# Shaping a nanobody against an ArnR1-like winged helix-turn-helix domain

The target is an ArnR1-like winged helix-turn-helix domain-containing protein from a Deltaproteobacteria bacterium, and the sequence used here may represent just one domain of it.

Target sequence: MGTDIHAARRGLLKFIAKQGGSIPMRELHTHSLVFYQAGHQAFSQIMEGLVADALVAFDEGVFLLTDKGRAALDREEGEER

The binder is a nanobody of 117 residues, starting from this sequence: EVQLVESGGGLVQTGGSLRLSCTASGSMLSIKNMGWYRQVPGTQYELVAGILGDGKKKYEDSVKGRFTISRDNAKNTLYLQMNSLKPEDTGMYYCAGVFRKNDSFSWGQGTQVTVSS

In silico complex, binder last:
Amino acid sequence: MGTDIHAARRGLLKFIAKQGGSIPMRELHTHSLVFYQAGHQAFSQIMEGLVADALVAFDEGVFLLTDKGRAALDREEGEER
Amino acid sequence: EVQLVESGGGLVQTGGSLRLSCTASGSMLSIKNMGWYRQVPGTQYELVAGILGDGKKKYEDSVKGRFTISRDNAKNTLYLQMNSLKPEDTGMYYCAGVFRKNDSFSWGQGTQVTVSS
């Protein structure tokens, strides 16, 4: 069974929020591997996408949840698409 | 809908042991990858140990050789056996998992582990 990239993407975004909006890259990568089986290649693809969509910023080895990213999560918590 | 509930935490002296348990309100088979996180309030959550869907185990370096993660699907329980405890192991321990249905990540309310010198 391969990695569901869309599920991993949603899960990684949510986990940054659980960390208070920031997380070191190494910790997020470990979470990605253990909980989504998304290793280096899939993780990089996902995070590049999140950064390109401005949902996450990357600064000095740390991923930061943006206001846009938090708004996207709030819509999902309301069970709305 | 499926809840994860941790238990087994407590106060223990350095060198002691504790066994943490995590029960799922539904079938544990609905959860693929599982693990344990810990946190001292005000700090980042640290992955302590994980057990992947294929049964492979992963441990944070500082607990390797002292902690053992195991999963008993028949008893609907995830365990963390903690031996040779140190004050640095003090924290709130969370059972976590990813659900097969929608790959959502969840964790419980936590159980406190306090290791005194």

Both chains are numbered sequentially, with no antibody numbering scheme applied. The site on the target is largely helical. It includes a stretch from Thr30 to Tyr36, the loop residue Gln37, and a surface running from Asp4 through Phe15 to Gln19, with a short strand nearby. The nanobody meets it with both its framework and its complementarity-determining regions (CDRs).

All structures and changes in binding described here come from a computational model that assesses predicted interfaces, and none is measured. Each candidate is made by mutating the best nanobody so far, called the incumbent, and is compared with it.

## The target surface at Val34, Phe35 and Tyr36

The first candidate, V98L, lengthens a CDR3 valine that rests against the target's Phe35 and Tyr36. Predicted recognition of the target is poorer, and the starting design remains the incumbent. The model cannot place this variant reliably, so its contacts are unknown. Leucine is as nonpolar as valine but branches farther from the backbone, which suggests that shape matters here.

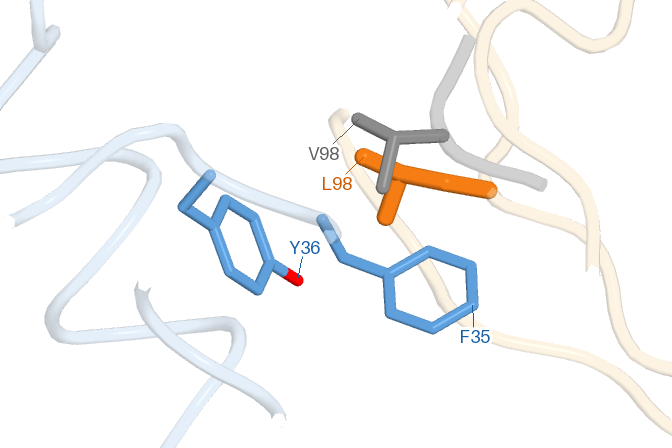
V98L beside the target's Phe35 and Tyr36, with the old side chain in gray, the new one in orange and target residues in blue. These views use one predicted model apiece and draw its polar contacts as dashes; the description keeps to bonds found in a majority of the models.

In CDR2, L52R replaces a leucine that lies against the target's Val34. The variant is predicted to perform worse than the incumbent and is set aside. No dependable bound structure emerges, but a charged guanidinium group is plausibly a poor partner for a nonpolar valine.

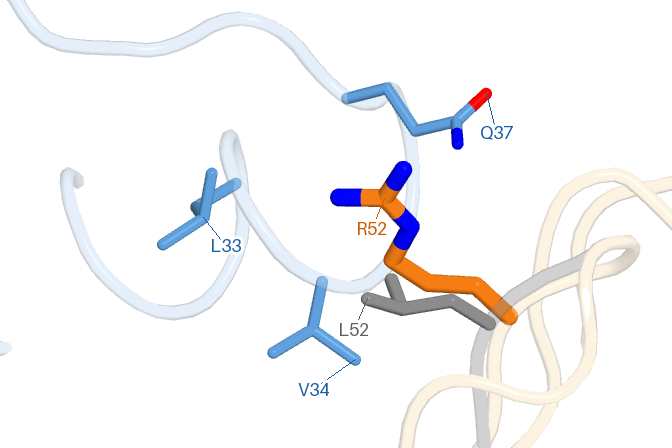
L52R laid onto the earlier design's pose, near the target's Leu33, Val34 and Gln37.

V98R puts arginine in place of the valine touching the target's Phe35 and Tyr36. Modelled binding moves neither up nor down, so the incumbent stays. Arg98 keeps both aromatic neighbours and adds a hydrogen bond to the backbone of Phe35. Elsewhere, the nanobody's Leu52 reaches the target's Leu33, and its Lys58 reaches Thr30. The contacts do not explain why these additions bring no net gain.

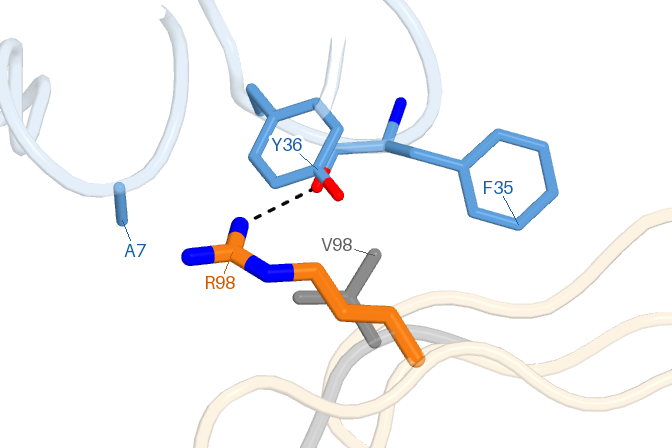
V98R with the target's Ala7, Phe35 and Tyr36.

The next candidate, N33A, trims a CDR1 asparagine that touches the target's Val34 and Phe35 and hydrogen-bonds to the Val34 backbone. Its computed effect on binding is neutral, and it is not adopted. Ala33 retains only the Phe35 contact, while the nanobody's Lys58 picks up the target's Thr30. The hydrogen bond appears dispensable, or else the new contact offsets its loss.

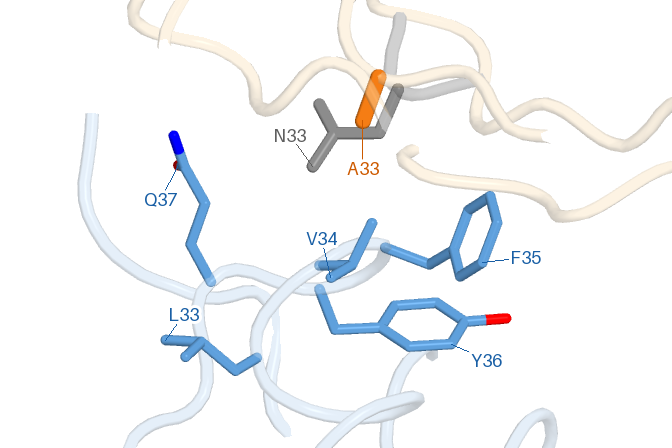
N33A alongside the target's Leu33 to Gln37.

V98A shortens the nanobody's valine next to the target's Phe35 and Tyr36. Engagement is expected to be impaired, and the valine is kept. With no trustworthy model of the complex, the reason is an inference: a lone methyl group probably covers too little of the two rings. Size cannot be the only consideration, since the larger leucine also fares poorly.

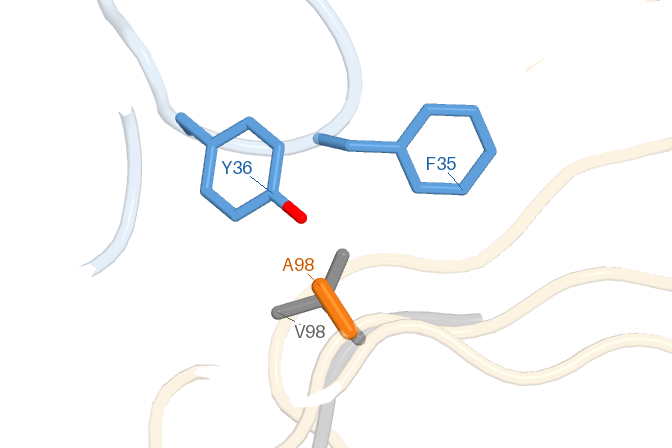
V98A next to the target's Phe35 and Tyr36.

## The CDR3 loop and neighbouring CDR1

The nanobody's Asp103 touches the target's Ala7, hydrogen-bonds through its backbone to Tyr36, and sits near the like-charged Asp4. D103G removes its side chain. The variant is predicted to bind worse and is dropped. Its position on the target is uncertain. Any relief of repulsion may be outweighed by the lost Ala7 contact or by the flexibility that glycine gives the loop.

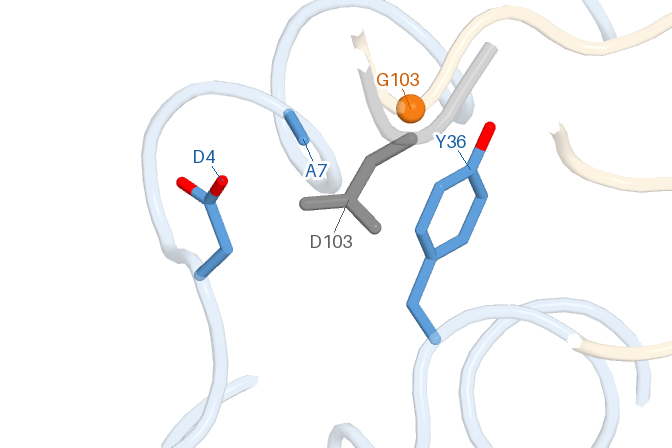
D103G with the target's Asp4, Ala7 and Tyr36.

N102T alters the adjacent CDR3 residue, which only brushes the target's Ala7 and Arg10. Computed recognition is poorer, leaving the incumbent unchanged. The model settles on no reliable complex, and such faint contacts do not account for the decline. The branched threonine may disfavour a loop conformation that asparagine allows.

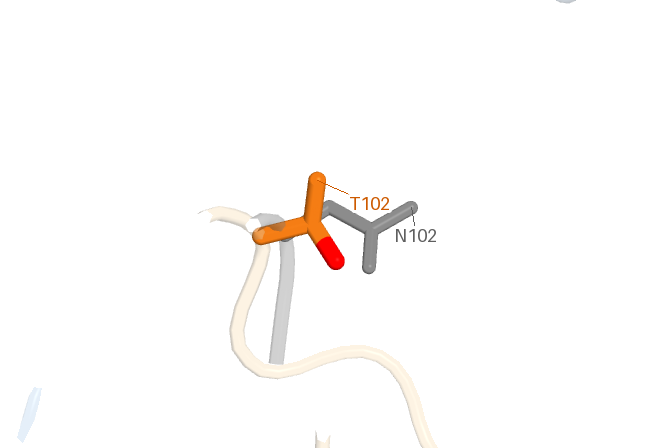
N102T, with no target residue close enough to be drawn.

N33Y places an aromatic ring where the CDR1 asparagine meets the target's Val34 and Phe35 and bonds to the Val34 backbone. This candidate is predicted to perform worse than the incumbent and is not retained. No credible bound arrangement is found. Because alanine is tolerated here, crowding by the ring is a likelier cause than loss of the hydrogen bond.

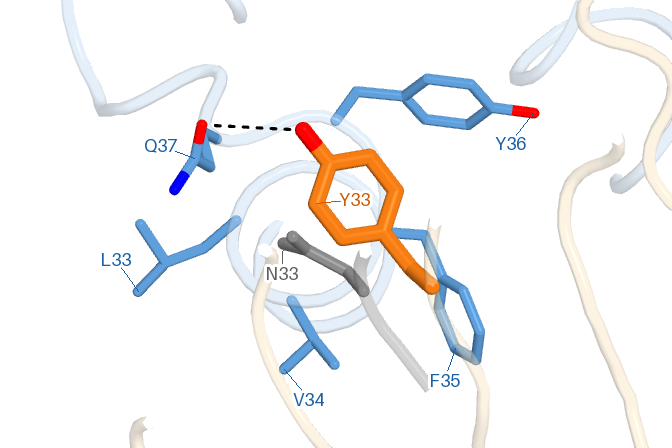
N33Y alongside the target's Leu33 to Gln37.

G97F adds a large side chain to a CDR3 glycine that lies just within reach of the target's Phe35. Per the model, binding moves downward, and the glycine stays. The variant cannot be positioned with confidence. A phenyl ring may find no room here, or the loop may depend on the backbone freedom of glycine.

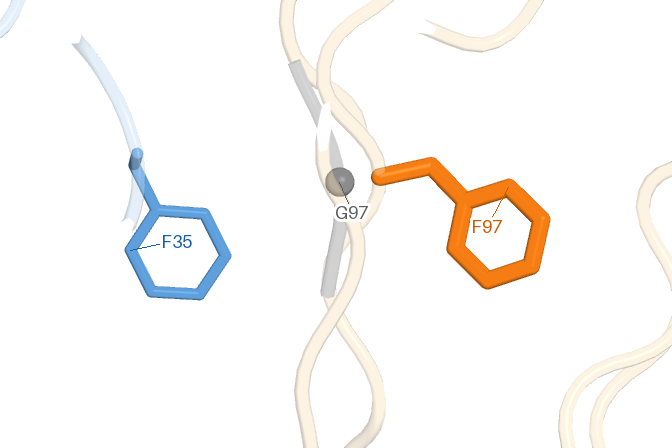
G97F laid onto the earlier design's pose, near the target's Phe35.

## The face bearing Phe15, His31 and Phe35

The nanobody's Phe105, in CDR3, lies against the target's Phe15, Lys18, His31 and Phe35. F105V exchanges it for a much smaller nonpolar residue. The predicted effect is a reduction in binding, and the mutation is discarded. The resulting complex is too uncertain to interpret, though valine may simply be too short to reach this surface well.

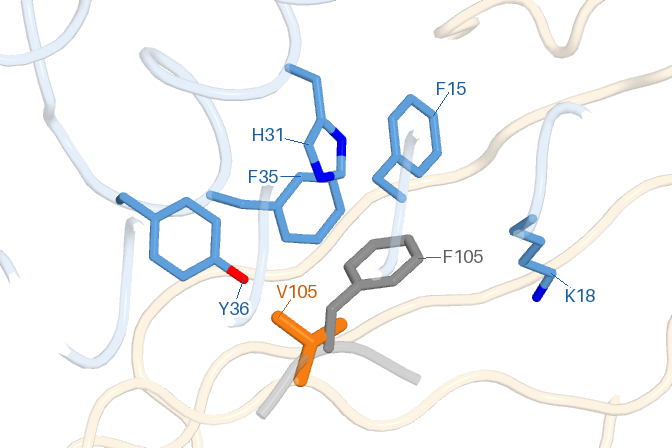
F105V with the target's Phe15, Lys18, His31, Phe35 and Tyr36.

The following candidate combines D103G with S104A. The nanobody's Asp103 contacts the target's Ala7 and Tyr36 and lies near Asp4, while its Ser104 only skims Tyr36. Engagement will likely be impaired, according to the model, so neither mutation is kept. Again there is no dependable structure. D103G is unfavourable alone, and S104A evidently does not rescue it, although the effect of S104A by itself is unknown.

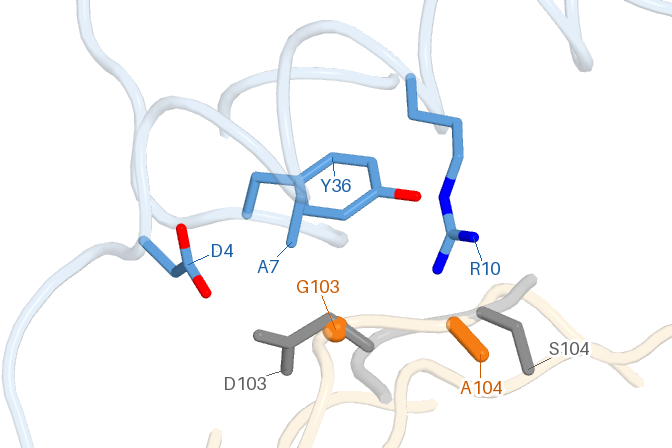
D103G and S104A near the target's Asp4, Ala7, Arg10 and Tyr36.

M34G and F105L also arrive together. The nanobody's Met34, in CDR1, makes only glancing contact with the target's Val34 and Phe35, whereas its Phe105 spans Phe15, Lys18, His31 and Phe35. The variant is predicted to bind better and becomes the incumbent, carrying both mutations forward. Gly34 remains marginal to the interface, and Leu105 retains only Phe35, so the contacts do not explain the gain. Reduced bulk may let the surfaces settle together more comfortably, but neither mutation can be credited separately.

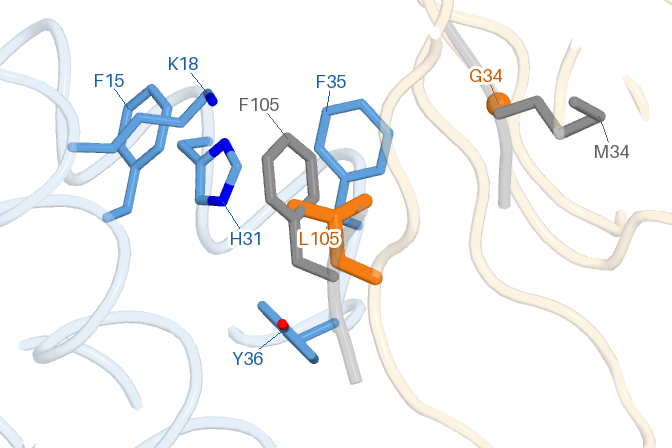
F105L and M34G, shown with the target's Phe15, Lys18, His31, Phe35 and Tyr36.

## CDR2 and the patch around Val34

K58F replaces a CDR2 lysine that, in the current incumbent, only grazes the target's Thr30 and Val34. Predicted recognition is far better, and this candidate takes over as the incumbent. Phe58 sits firmly against both residues. A flat, rigid ring probably buries the methyl groups of threonine and valine more effectively than a flexible chain with a charged tip.

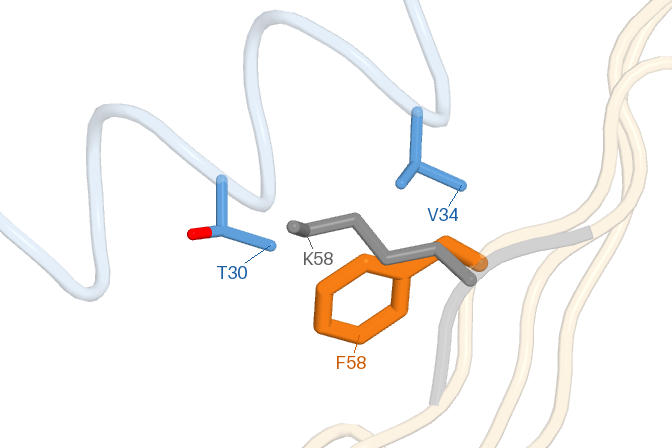
K58F against the target's Thr30 and Val34.

L52F and A96F together introduce further rings. The nanobody's Leu52 now touches the target's Val34 and Gln37, and its Ala96, in CDR3, touches Phe35. The variant is predicted to perform far worse than the incumbent, and both mutations are rejected. The model offers no convincing complex. Overfilling an already close contact is a reasonable explanation, but either ring, or both, could be responsible.

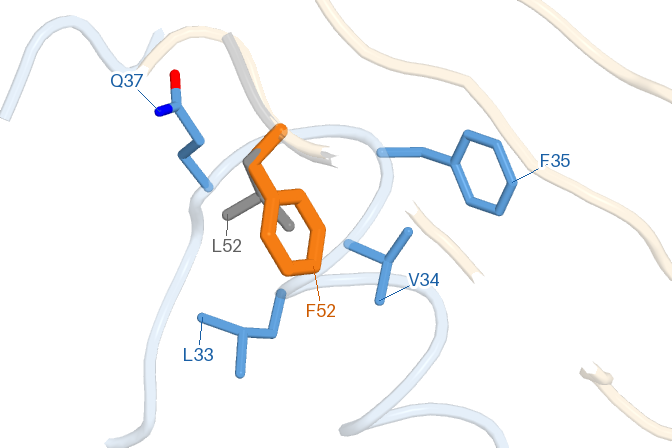
L52F laid onto the earlier design's pose, near the target's Leu33, Val34, Phe35 and Gln37.

## Phe35 and its surroundings

V98R is now made in a nanobody carrying M34G, K58F and F105L, where Val98 rests against the target's Phe35 alone. Modelled binding moves upward, and the variant becomes the incumbent. Arg98 hydrogen-bonds to the Phe35 backbone and lies against Tyr36. The nanobody's Leu52 also gains the target's Leu33, and its Asp103 is no longer close to the target's Asp4. Arginine probably helps by combining a long packing surface with a hydrogen-bond donor. The same mutation is neutral in the starting design, so its value appears to depend on the surrounding sequence.

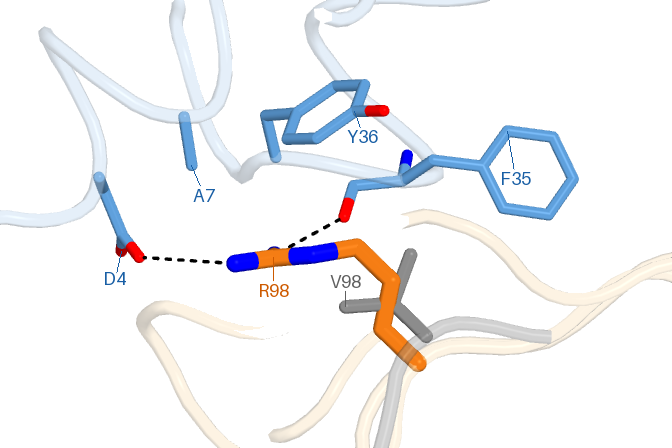
V98R with the target's Asp4, Ala7, Phe35 and Tyr36.

R98L exchanges that arginine, with its bond to the target's Phe35 backbone and its contact with Tyr36, for leucine. The computed effect is a reduction in binding, so Arg98 stays. Leu98 still touches Tyr36 but cannot donate a side-chain hydrogen bond, and the nanobody's Leu52 loses the target's Leu33. Leucine thus fares poorly in both backgrounds, suggesting that nonpolar bulk alone does not satisfy this position.

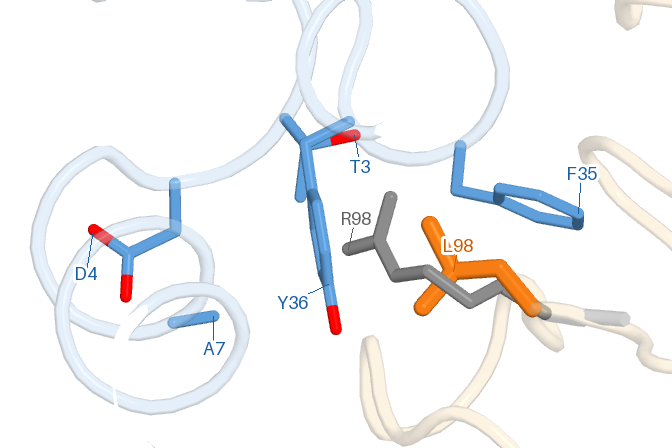
R98L with the target's Thr3, Asp4, Ala7, Phe35 and Tyr36.

G50R installs a long, charged side chain on a CDR2 glycine that lightly contacts the target's Val34. Engagement is expected to be severely impaired, and the incumbent stands. No reliable placement is obtained. The glycine may leave space that Val34 needs, in which case arginine would both crowd the target and bury a charge.

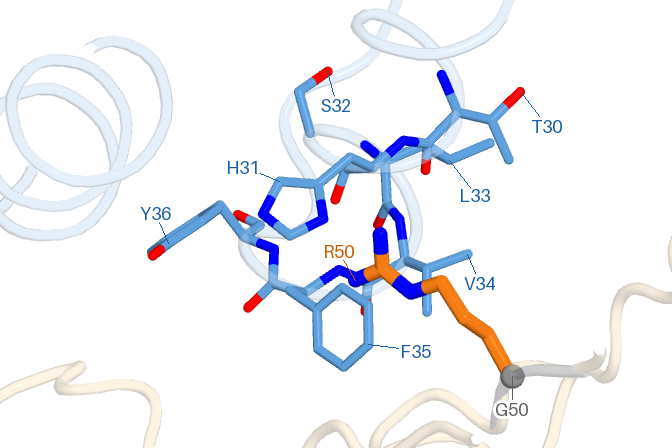
G50R laid onto the earlier design's pose, beside the target's Thr30 to Tyr36.

A96Y, made alone, enlarges the CDR3 alanine that meets the target's Phe35. The variant is predicted to bind far worse and is set aside. Its bound structure is unresolved, but both candidates with a ring at position 96 fall sharply. The space beside Phe35 probably accommodates a methyl group and little more.

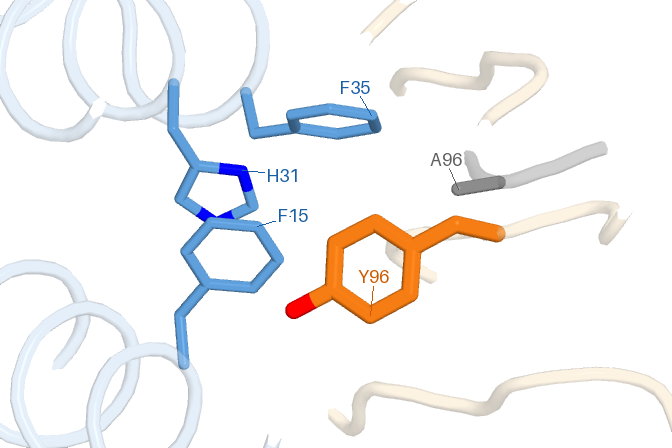
A96Y with the target's Phe15, His31 and Phe35.

G53S and L105S introduce serines at a CDR2 glycine on the fringe of the target's Gln37 and at the CDR3 leucine touching Phe35. Predicted recognition is far poorer, and neither is retained. Ser53 hydrogen-bonds to Gln37, while Ser105 still touches Phe35 and bonds through its backbone to Tyr36. However, the nanobody's Leu47 loses the target's Phe35, and its Leu52 loses Leu33. The new polar bonds apparently fail to repay the lost nonpolar packing, although the blame cannot be divided between the mutations.

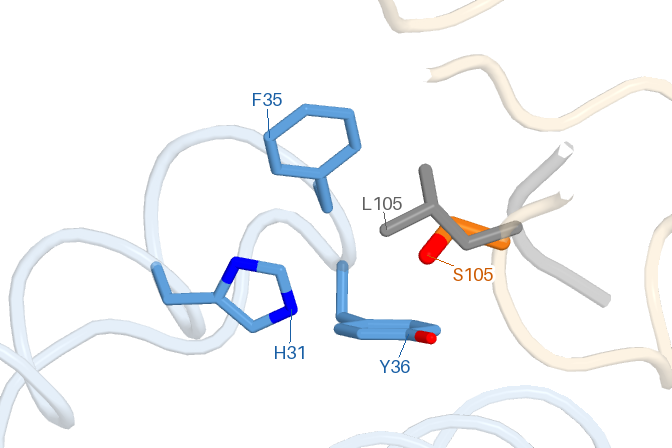
L105S with the target's His31, Phe35 and Tyr36.

## The interface as a whole

The best design overall carries M34G, K58F, V98R and F105L. It is predicted to bind far better than the starting nanobody, and its interface is modelled with confidence.

Final sequence: EVQLVESGGGLVQTGGSLRLSCTASGSMLSIKNGGWYRQVPGTQYELVAGILGDGKKFYEDSVKGRFTISRDNAKNTLYLQMNSLKPEDTGMYYCAGRFRKNDSLSWGQGTQVTVSS

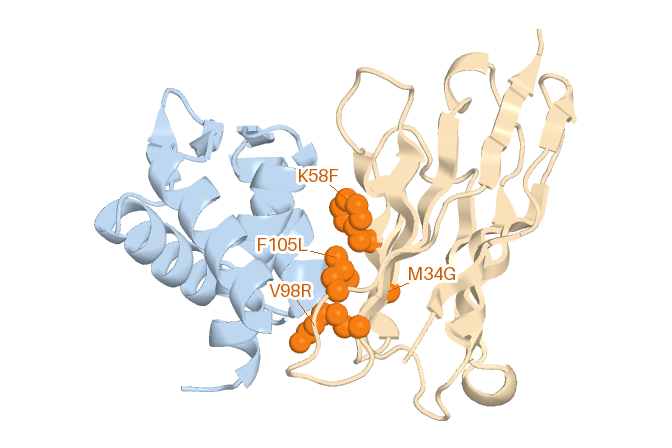
The whole final complex, with the target in pale blue, the nanobody in pale orange and the side chains that differ from the start as orange spheres.

The predictions favour a binder organised around the target's Phe35, enclosed by the nanobody's Asn33, Tyr37, Leu47, Ala96 and Leu105. The framework extends this interface: Tyr37 hydrogen-bonds to the target's His31, Trp107 covers Phe15 and Lys18, and Gln44 and Tyr45 form hydrogen bonds in the region of Gln19 and Ser22. These framework residues are never mutated, so their importance is inferred from structure alone.

Among the nanobody positions explored, the clearest predicted gain comes from an aromatic ring at 58, over the target's Thr30 and Val34. Position 98 favours arginine, which reaches the Phe35 backbone and Tyr36, though only in the improved background. Leucine suits position 52, beside the target's Leu33 and Val34. At 105, leucine is favoured in combination with the nanobody's Gly34, while candidates with valine or serine there fare worse.

The predictions argue for keeping nanobody positions 33, 50, 96 and 97 small, avoiding arginine at 52, and leaving Asn102 and Asp103 in place. Above all, they disfavour bulky side chains crowded against the target's Val34 and Phe35 where space appears limited, and hydrogen bonds gained at the expense of nonpolar packing.